# Tuning a nanobody against a Bradyrhizobium head decoration protein

A glutamine sits on a helix of the head decoration protein from Bradyrhizobium, offering an amide that can both donate and accept hydrogen bonds. That helix and a nearby loop formed the site for a 114-residue nanobody, which a script altered trial by trial, always working from the best design so far. All structures and outcomes here were predicted by a model, and none was measured in an experiment.

Target sequence: MATFNEGRHPAEFLLSEANGNRSRGNITVGASQNIVPGQVLGQITASGNWVMHDPVAADGSQTAGAIALYGAVTGAGATASISAIVREAEVNGKTLSYKAGLTAPQIAQIAVDLAAKQIIVR

Starting nanobody: QVQLVESGGGLVQAEGSLRLSCLVSGDTFSKGGVGWYRQAPGKQREFVARIYLDGSTLYADSVRGRFTISKDNSKKTLYLQMGSLQPEDTAVYYCRLDSGRGYWGQGTQVTVSS

A model of the two together, with the target as the first chain:
Amino acid sequence: MATFNEGRHPAEFLLSEANGNRSRGNITVGASQNIVPGQVLGQITASGNWVMHDPVAADGSQTAGAIALYGAVTGAGATASISAIVREAEVNGKTLSYKAGLTAPQIAQIAVDLAAKQIIVR
Amino acid sequence: QVQLVESGGGLVQAEGSLRLSCLVSGDTFSKGGVGWYRQAPGKQREFVARIYLDGSTLYADSVRGRFTISKDNSKKTLYLQMGSLQPEDTAVYYCRLDSGRGYWGQGTQVTVSS
Repeated sequence: MATFNEGRHPAEFLLSEANGNRSRGNITVGASQNIVPGQVLGQITASGNWVMHDPVAADGSQTAGAIALYGAVTGAGATASISAIVREAEVNGKTLSYKAGLTAPQIAQIAVDLAAKQIIVR
Repeated sequence: QVQLVESGGGLVQAEGSLRLSCLVSGDTFSKGGVGWYRQAPGKQREFVARIYLDGSTLYADSVRGRFTISKDNSKKTLYLQMGSLQPEDTAVYYCRLDSGRGYWGQGTQVTVSS
């Protein structure tokens, strides 16, 4: 493991990934977001944009599907492109970031969602 | 292939009751949470209720105390008991299986007349 500085390493949550960085993809973060590295993301079906995962959403973002490698802050009507883990990786569940106030069953469901992408939460 | 089939919708008077059912085909019924959503005409789809794998439930504030979600794993069937129905509950109701990408039913219409 590389030596960390005292700040956050962008891939701190990442335990393993597919060869050649095949686990990574560029994603578009939607408007009005404050995404940190390790944030669990869901995709809005209509726009294809990614936002903080919200288990009670109904727009597609209720399904966890990616983990941000970098942060992004977007205003109203703005988007940003970042790298994320989108497939075939193992991640440390203790270092992931969630919407505030999720219960244990909601966090367990995130692991189920991510497993469908072969993103295994350990 | 996973298929979800809703039934039990219909026309009901305000303050009435309905029971919706959702039959899930395939072997994935017990591998994720299951729940109900609804979409009124001209509105975005909204969350109604969910049962998680451990049996705990979550309700939208607008239906808490009036609706009861339940399931029968042996019949692979999800239920929504709706009581004290009001005109604003009028919508197409969808069941959803939270397994991987998520699977949706085709919906059942509930119409509440005043």

Numbering runs sequentially along each chain rather than following an antibody scheme, and every substitution is in the binder.

In the starting model, the glutamine, target Q109, formed hydrogen bonds with the backbone of binder G33 in CDR1 and D98 in CDR3, two of the nanobody's three variable loops. In CDR2, Y52 lay against target P105, Q106 and Q109 and hydrogen bonded to Q106, while binder D54 rested on P105.

Along the target loop, binder R50 hydrogen bonded to the backbone of P55, and binder R96 to T63. The nanobody's framework joined in, with F47 against target V56, and Y37 and R45 against target A58.

## Trial 1: K31N

With K31N in place, predicted binding fell sharply. The CDR1 lysine had only grazed target V112, yet the variant with the shorter, neutral asparagine could not be placed reliably on the target. So slight a contact does not explain the loss.

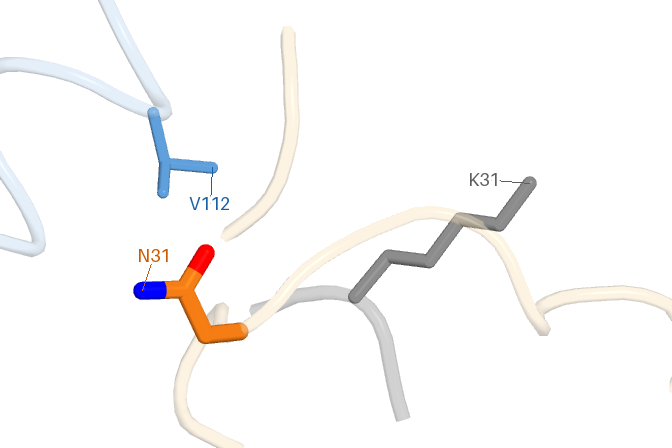
K31N laid onto the earlier pose, with the old side chain in gray, the new one in orange and target V112 in blue. Dashes in these pictures mark polar contacts in a single prediction; the text goes by what most predictions agree on, which may be fewer bonds.

## Trial 2: G33I and L58I

G33I and L58I together greatly weakened predicted binding. Binder G33 had held target Q109 through its backbone, while L58 in CDR2 brushed target V56 and Q106. The variant found no convincing position. A branched side chain may have crowded Q109, though the pair leaves the cause open.

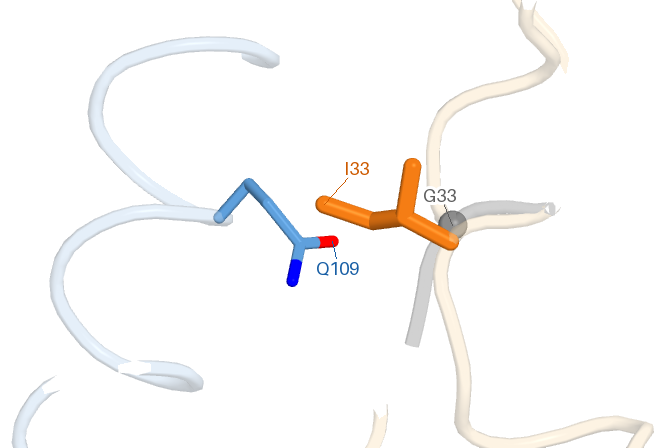
G33I laid onto the earlier pose beside target Q109.

## Trial 3: Y52L and G100Y

Next to the best design so far, the variant with Y52L and G100Y was predicted to bind far worse. Leucine removed the ring that had covered target P105, Q106 and Q109, along with its hydroxyl. In CDR3, tyrosine added bulk where glycine had skimmed target A116. Either change could explain why no dependable complex emerged.

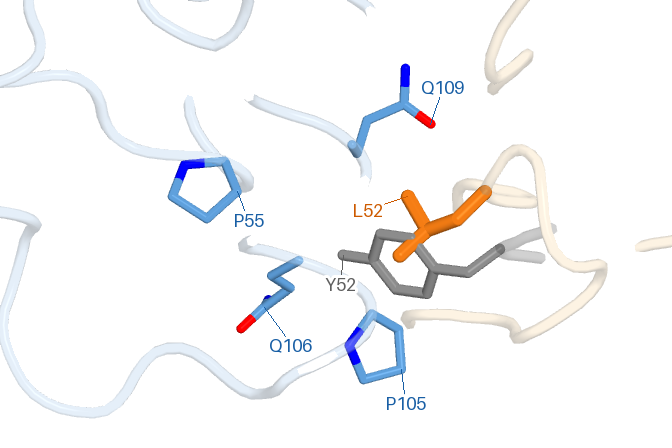
Y52L with target P55, P105, Q106 and Q109.

## Trial 4: G33A

With G33A included, the binder was expected to outbind the best design so far. Alanine kept the backbone hydrogen bond to target Q109 and also nestled against that residue. Elsewhere, binder Y52 lost its hydrogen bond to target Q106. The added methyl group probably filled a small space beside the glutamine, which seems to have been worth the trade. G33A was carried forward.

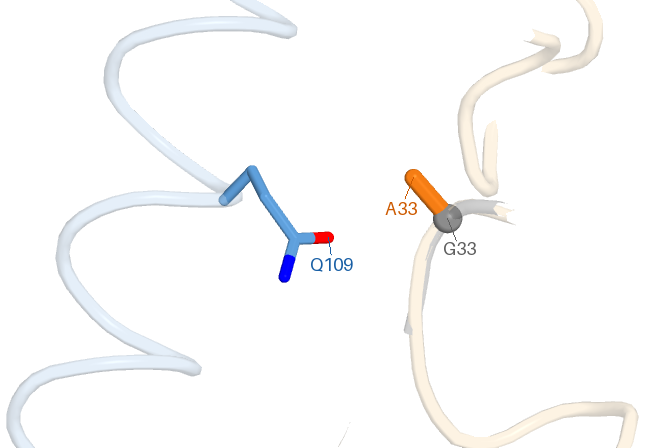
G33A beside target Q109.

## Trial 5: Y52F and R96I

With Y52F and R96I in place, the binder plausibly bound far worse, according to the prediction. Phenylalanine retained the ring that had lain on the target helix but lacked the hydroxyl. Isoleucine could not reproduce the CDR3 arginine's hydrogen bond to target T63. Both changes removed polar groups, and without a trustworthy pose neither could be singled out.

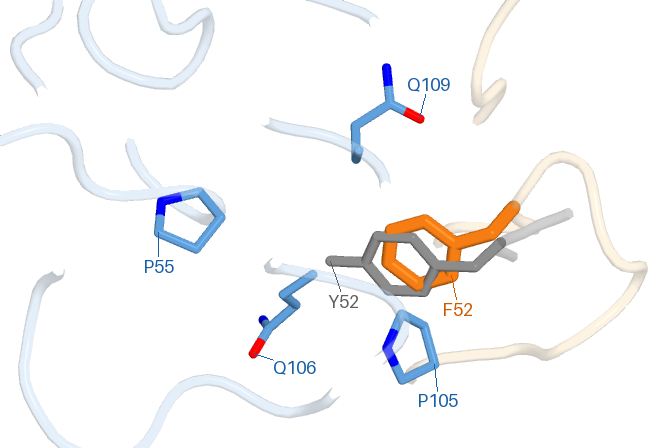
Y52F with target P55, P105, Q106 and Q109.

## Trial 6: A33V

Put simply, A33V pushed predicted binding steeply downward. Alanine had fitted against target Q109 while its backbone made a hydrogen bond there, but with valine the binder's position became uncertain. Valine branches right next to the backbone, so it may have held the glutamine too far away for that bond.

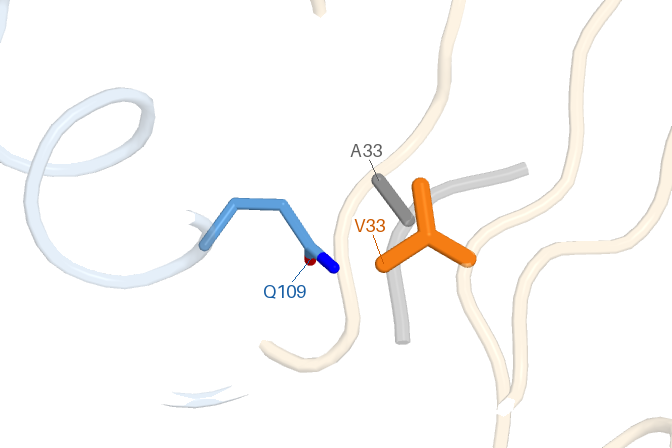
A33V beside target Q109.

## Trial 7: Y52F and G100A

With Y52F and G100A in place, computed binding dropped a long way. Binder Y52 had lain on target P105, Q106 and Q109, and binder G100 had just reached target A116. Small as the changes were, no reliable pose remained. The tyrosine's hydrogen bond to Q106 was already gone, so the contacts offer no clear explanation.

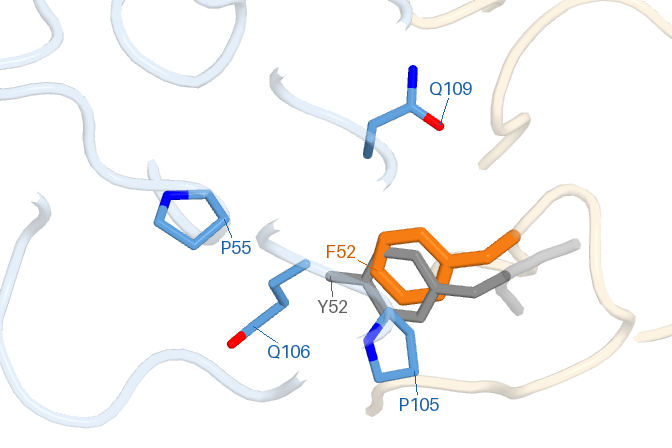
Y52F alongside target P55, P105, Q106 and Q109.

## Trial 8: A33L

A33L severely weakened modelled binding to the target. Alanine's snug contact and backbone hydrogen bond with target Q109 gave way to an unresolved complex. Leucine branches one carbon farther out than valine, which suggests that the trouble at this position was bulk, wherever the branch fell.

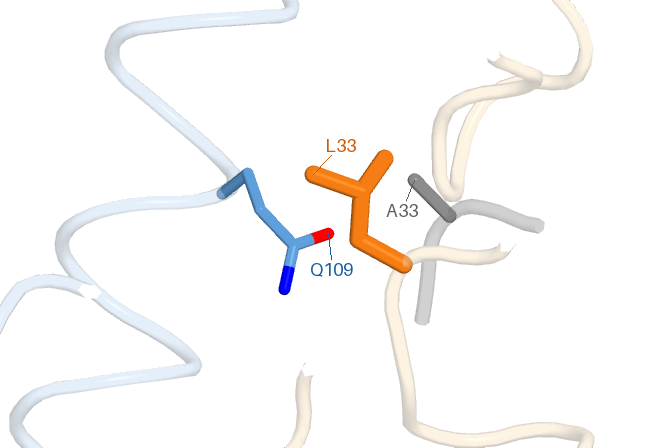
A33L beside target Q109.

## Trial 9: G32F and D98T

Compared with the best design so far, the variant with G32F and D98T bound much worse in the model. G32 in CDR1 had lightly touched target Q109, and binder D98 had made a backbone hydrogen bond to it. The variant had no settled position. A large ring in place of glycine, or a branched threonine in place of aspartate, could have reshaped the loops around the glutamine.

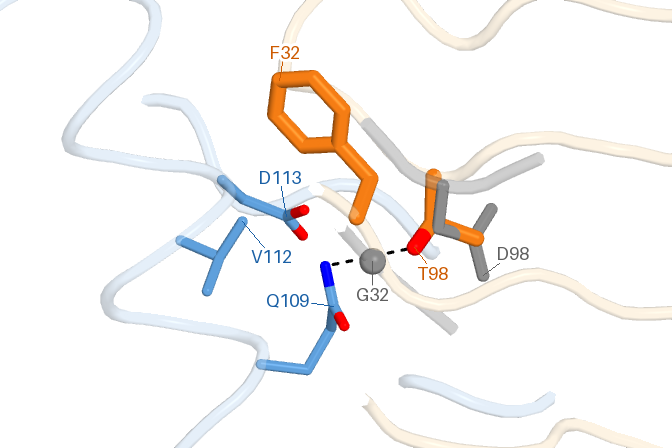
D98T and G32F with target Q109, V112 and D113.

## Trial 10: T57P

As long as it carried T57P, the binder was predicted to outperform the best design so far. Neither threonine nor proline at this CDR2 position made lasting contact with the target, but the neighbouring binder residue S56 now leaned on target P105. Proline restricts the backbone, so it may have steadied the loop in a shape that suited the helix. T57P was kept alongside G33A.

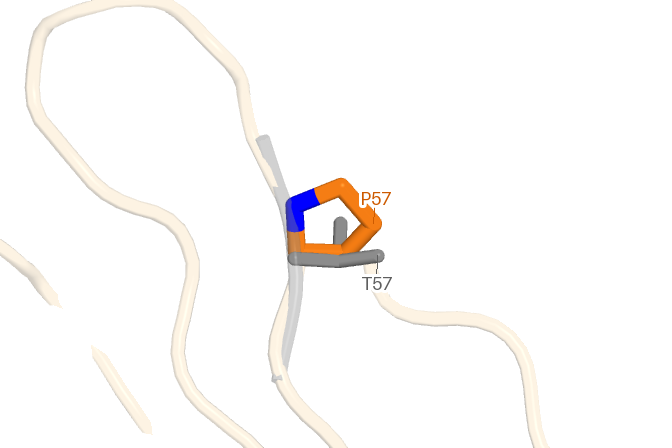
T57P, with no target residue close enough to be drawn.

## Trial 11: A33L

With A33L in the proline-containing design, the model pointed to much poorer binding. Alanine had still been fitted against target Q109 and hydrogen bonded to it, and the leucine variant again lacked a credible pose. The change in CDR2 apparently made no extra room in CDR1.

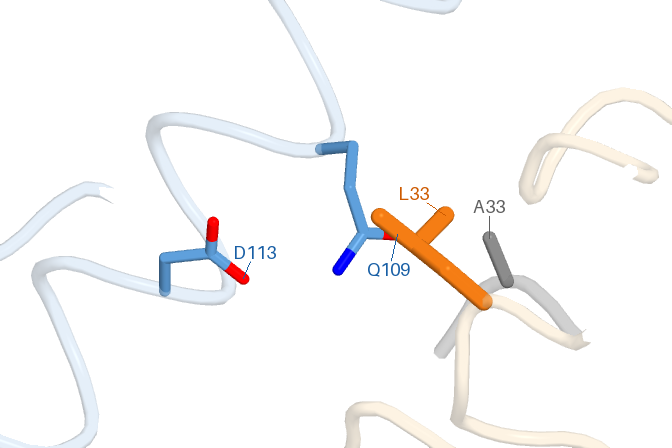
A33L laid onto the earlier pose with target Q109 and D113.

## Trial 12: Y52L and D54N

Together, Y52L and D54N drove predicted binding far downward. Both original residues had rested on target P105, with the tyrosine also spanning Q106 and Q109, and the variant could not be positioned with confidence. Asparagine keeps roughly the shape of aspartate without its charge, whereas leucine cannot supply a flat aromatic face. Losing the ring is a plausible cause, but Y52L was never tried alone.

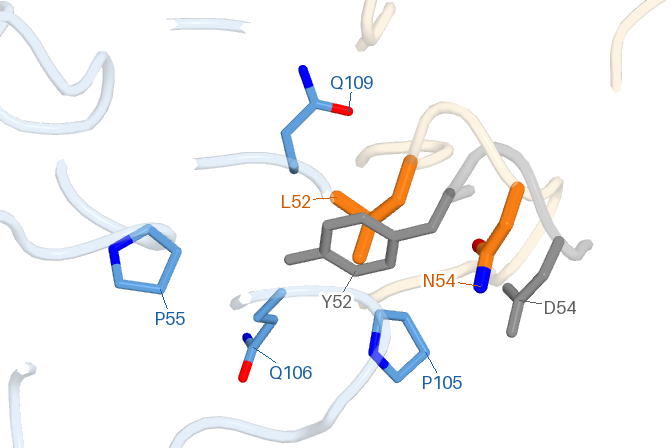
Y52L and D54N with target P55, P105, Q106 and Q109.

## Trial 13: R50E and S56T

With R50E and S56T in place, modelled binding fell heavily. Binder R50 had hydrogen bonded to the backbone of target P55, and binder S56 had sat against target P105. No clear arrangement replaced them. A proline's backbone offers only a carbonyl acceptor, which suits arginine but not a negatively charged glutamate. Threonine's extra methyl group may also have contributed.

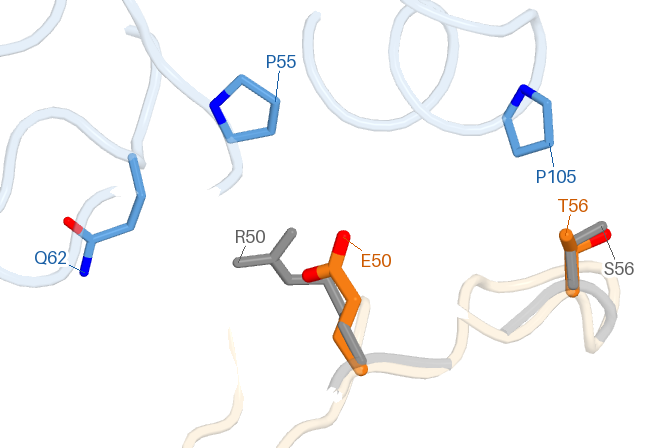
R50E and S56T laid onto the earlier pose with target P55, Q62 and P105.

## Trial 14: L53Y and R96D

L53Y and R96D greatly weakened computed binding. In CDR2, leucine had grazed target V112, and the tyrosine now lay against target A108. In CDR3, aspartate lost the arginine's hydrogen bond to target T63 and made no persistent contact of its own.

Nearby, binder S99 gained a backbone hydrogen bond to T63, while binder D98 lost its bond to target Q109. This suggests that CDR3 shifted, and that the new contacts did not make up for the old ones.

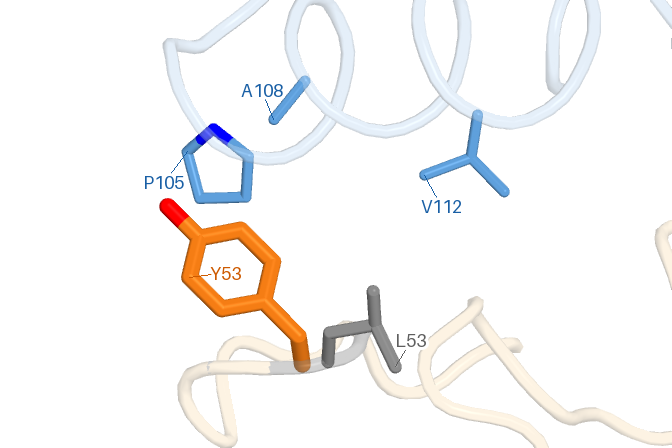
L53Y with target P105, A108 and V112.

## Trial 15: L53I and G100E

Next to the best design so far, the variant with L53I and G100E was predicted to bind better. Isoleucine brushed target Q109 as well as V112, while glutamate only skimmed target A116, as glycine had. Such faint contacts do not explain the gain, and neither substitution can take the credit alone. Both were carried forward with G33A and T57P.

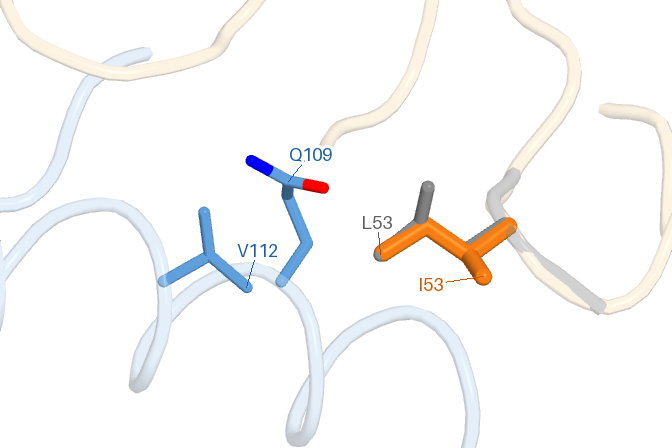
L53I with target Q109 and V112.

## Trial 16: A33G

With A33G included, the binder was expected to fall far short of the best design so far. The reversion removed the methyl group that had sat against target Q109, and the complex became ill defined. This supports a role for that small contact. Glycine had made the backbone hydrogen bond in the starting design, however, so its cost may depend on the substitutions around it.

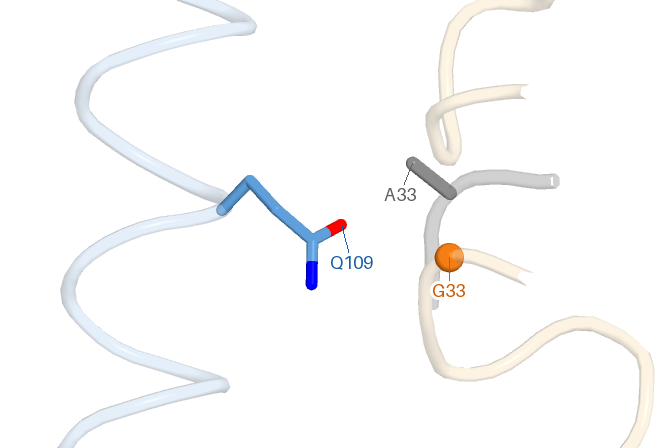
A33G beside target Q109.

## Trial 17: D98G

With D98G in place, much weaker binding looked likely in the model. The backbone hydrogen bond to target Q109 disappeared, leaving glycine with glancing contacts to target T63, Q109 and D113. Glycine has the backbone atoms needed for that bond, so the aspartate probably helped hold them in position, and a more flexible loop let them drift.

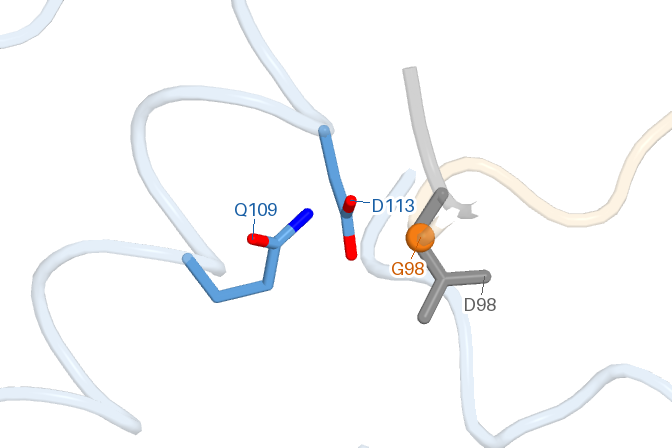
D98G with target Q109 and D113.

## Trial 18: R50L and L58K

In short, R50L and L58K sent predicted binding sharply downward. Leucine's side chain could not replace the arginine's hydrogen bond to the backbone of target P55. Binder L58 by now rested against target V56, so lysine brought a charge to a nonpolar contact. Either change might explain why the variant had no reliable placement.

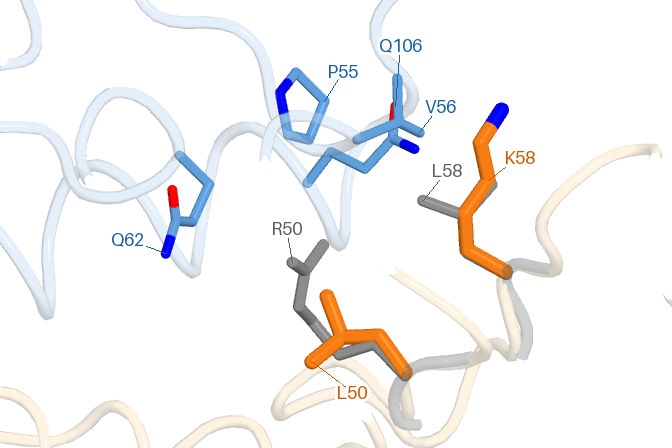
L58K and R50L laid onto the earlier pose with target P55, V56, Q62 and Q106.

## The resulting design: G33A, L53I, T57P and G100E

The best design overall came from trial 15. It was predicted to bind far better than the starting nanobody, and its interface was modelled with confidence.

Final nanobody: QVQLVESGGGLVQAEGSLRLSCLVSGDTFSKGAVGWYRQAPGKQREFVARIYIDGSPLYADSVRGRFTISKDNSKKTLYLQMGSLQPEDTAVYYCRLDSERGYWGQGTQVTVSS

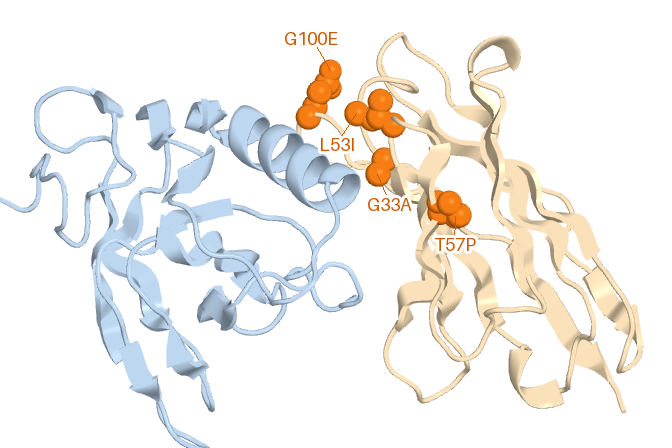
The whole final complex, with the target in pale blue, the binder in pale orange and the side chains that differ from the start as orange spheres.

## What this target wants from a binder

The predictions favor a binder that holds target Q109 with backbone hydrogen bonds from positions 33 and 98. Alanine suited position 33, where valine, leucine and a return to glycine each did far worse. Aspartate was favored at 98, probably for the loop shape it supports.

Along the target helix, they favor binder Y52 across P105, Q106 and Q109, with the small polar binder residues D54 and S56 against P105. On the target loop, they favor a hydrogen bond donor, R50, reaching the backbone of target P55, nonpolar F47 and L58 against target V56, and Y37 and R45 against target A58. These preferences are less certain, because those CDR2 residues changed only in paired substitutions and the framework residues never changed. Binder R96 was retained too, though its hydrogen bond to target T63 was not among the final contacts.

Away from the main contacts, the predictions favor proline at binder position 57 and the pairing of I53 with E100. They argue against bulk at position 33, glycine at either backbone anchor to Q109, and assuming that a residue with little contact, such as binder K31, is free to change.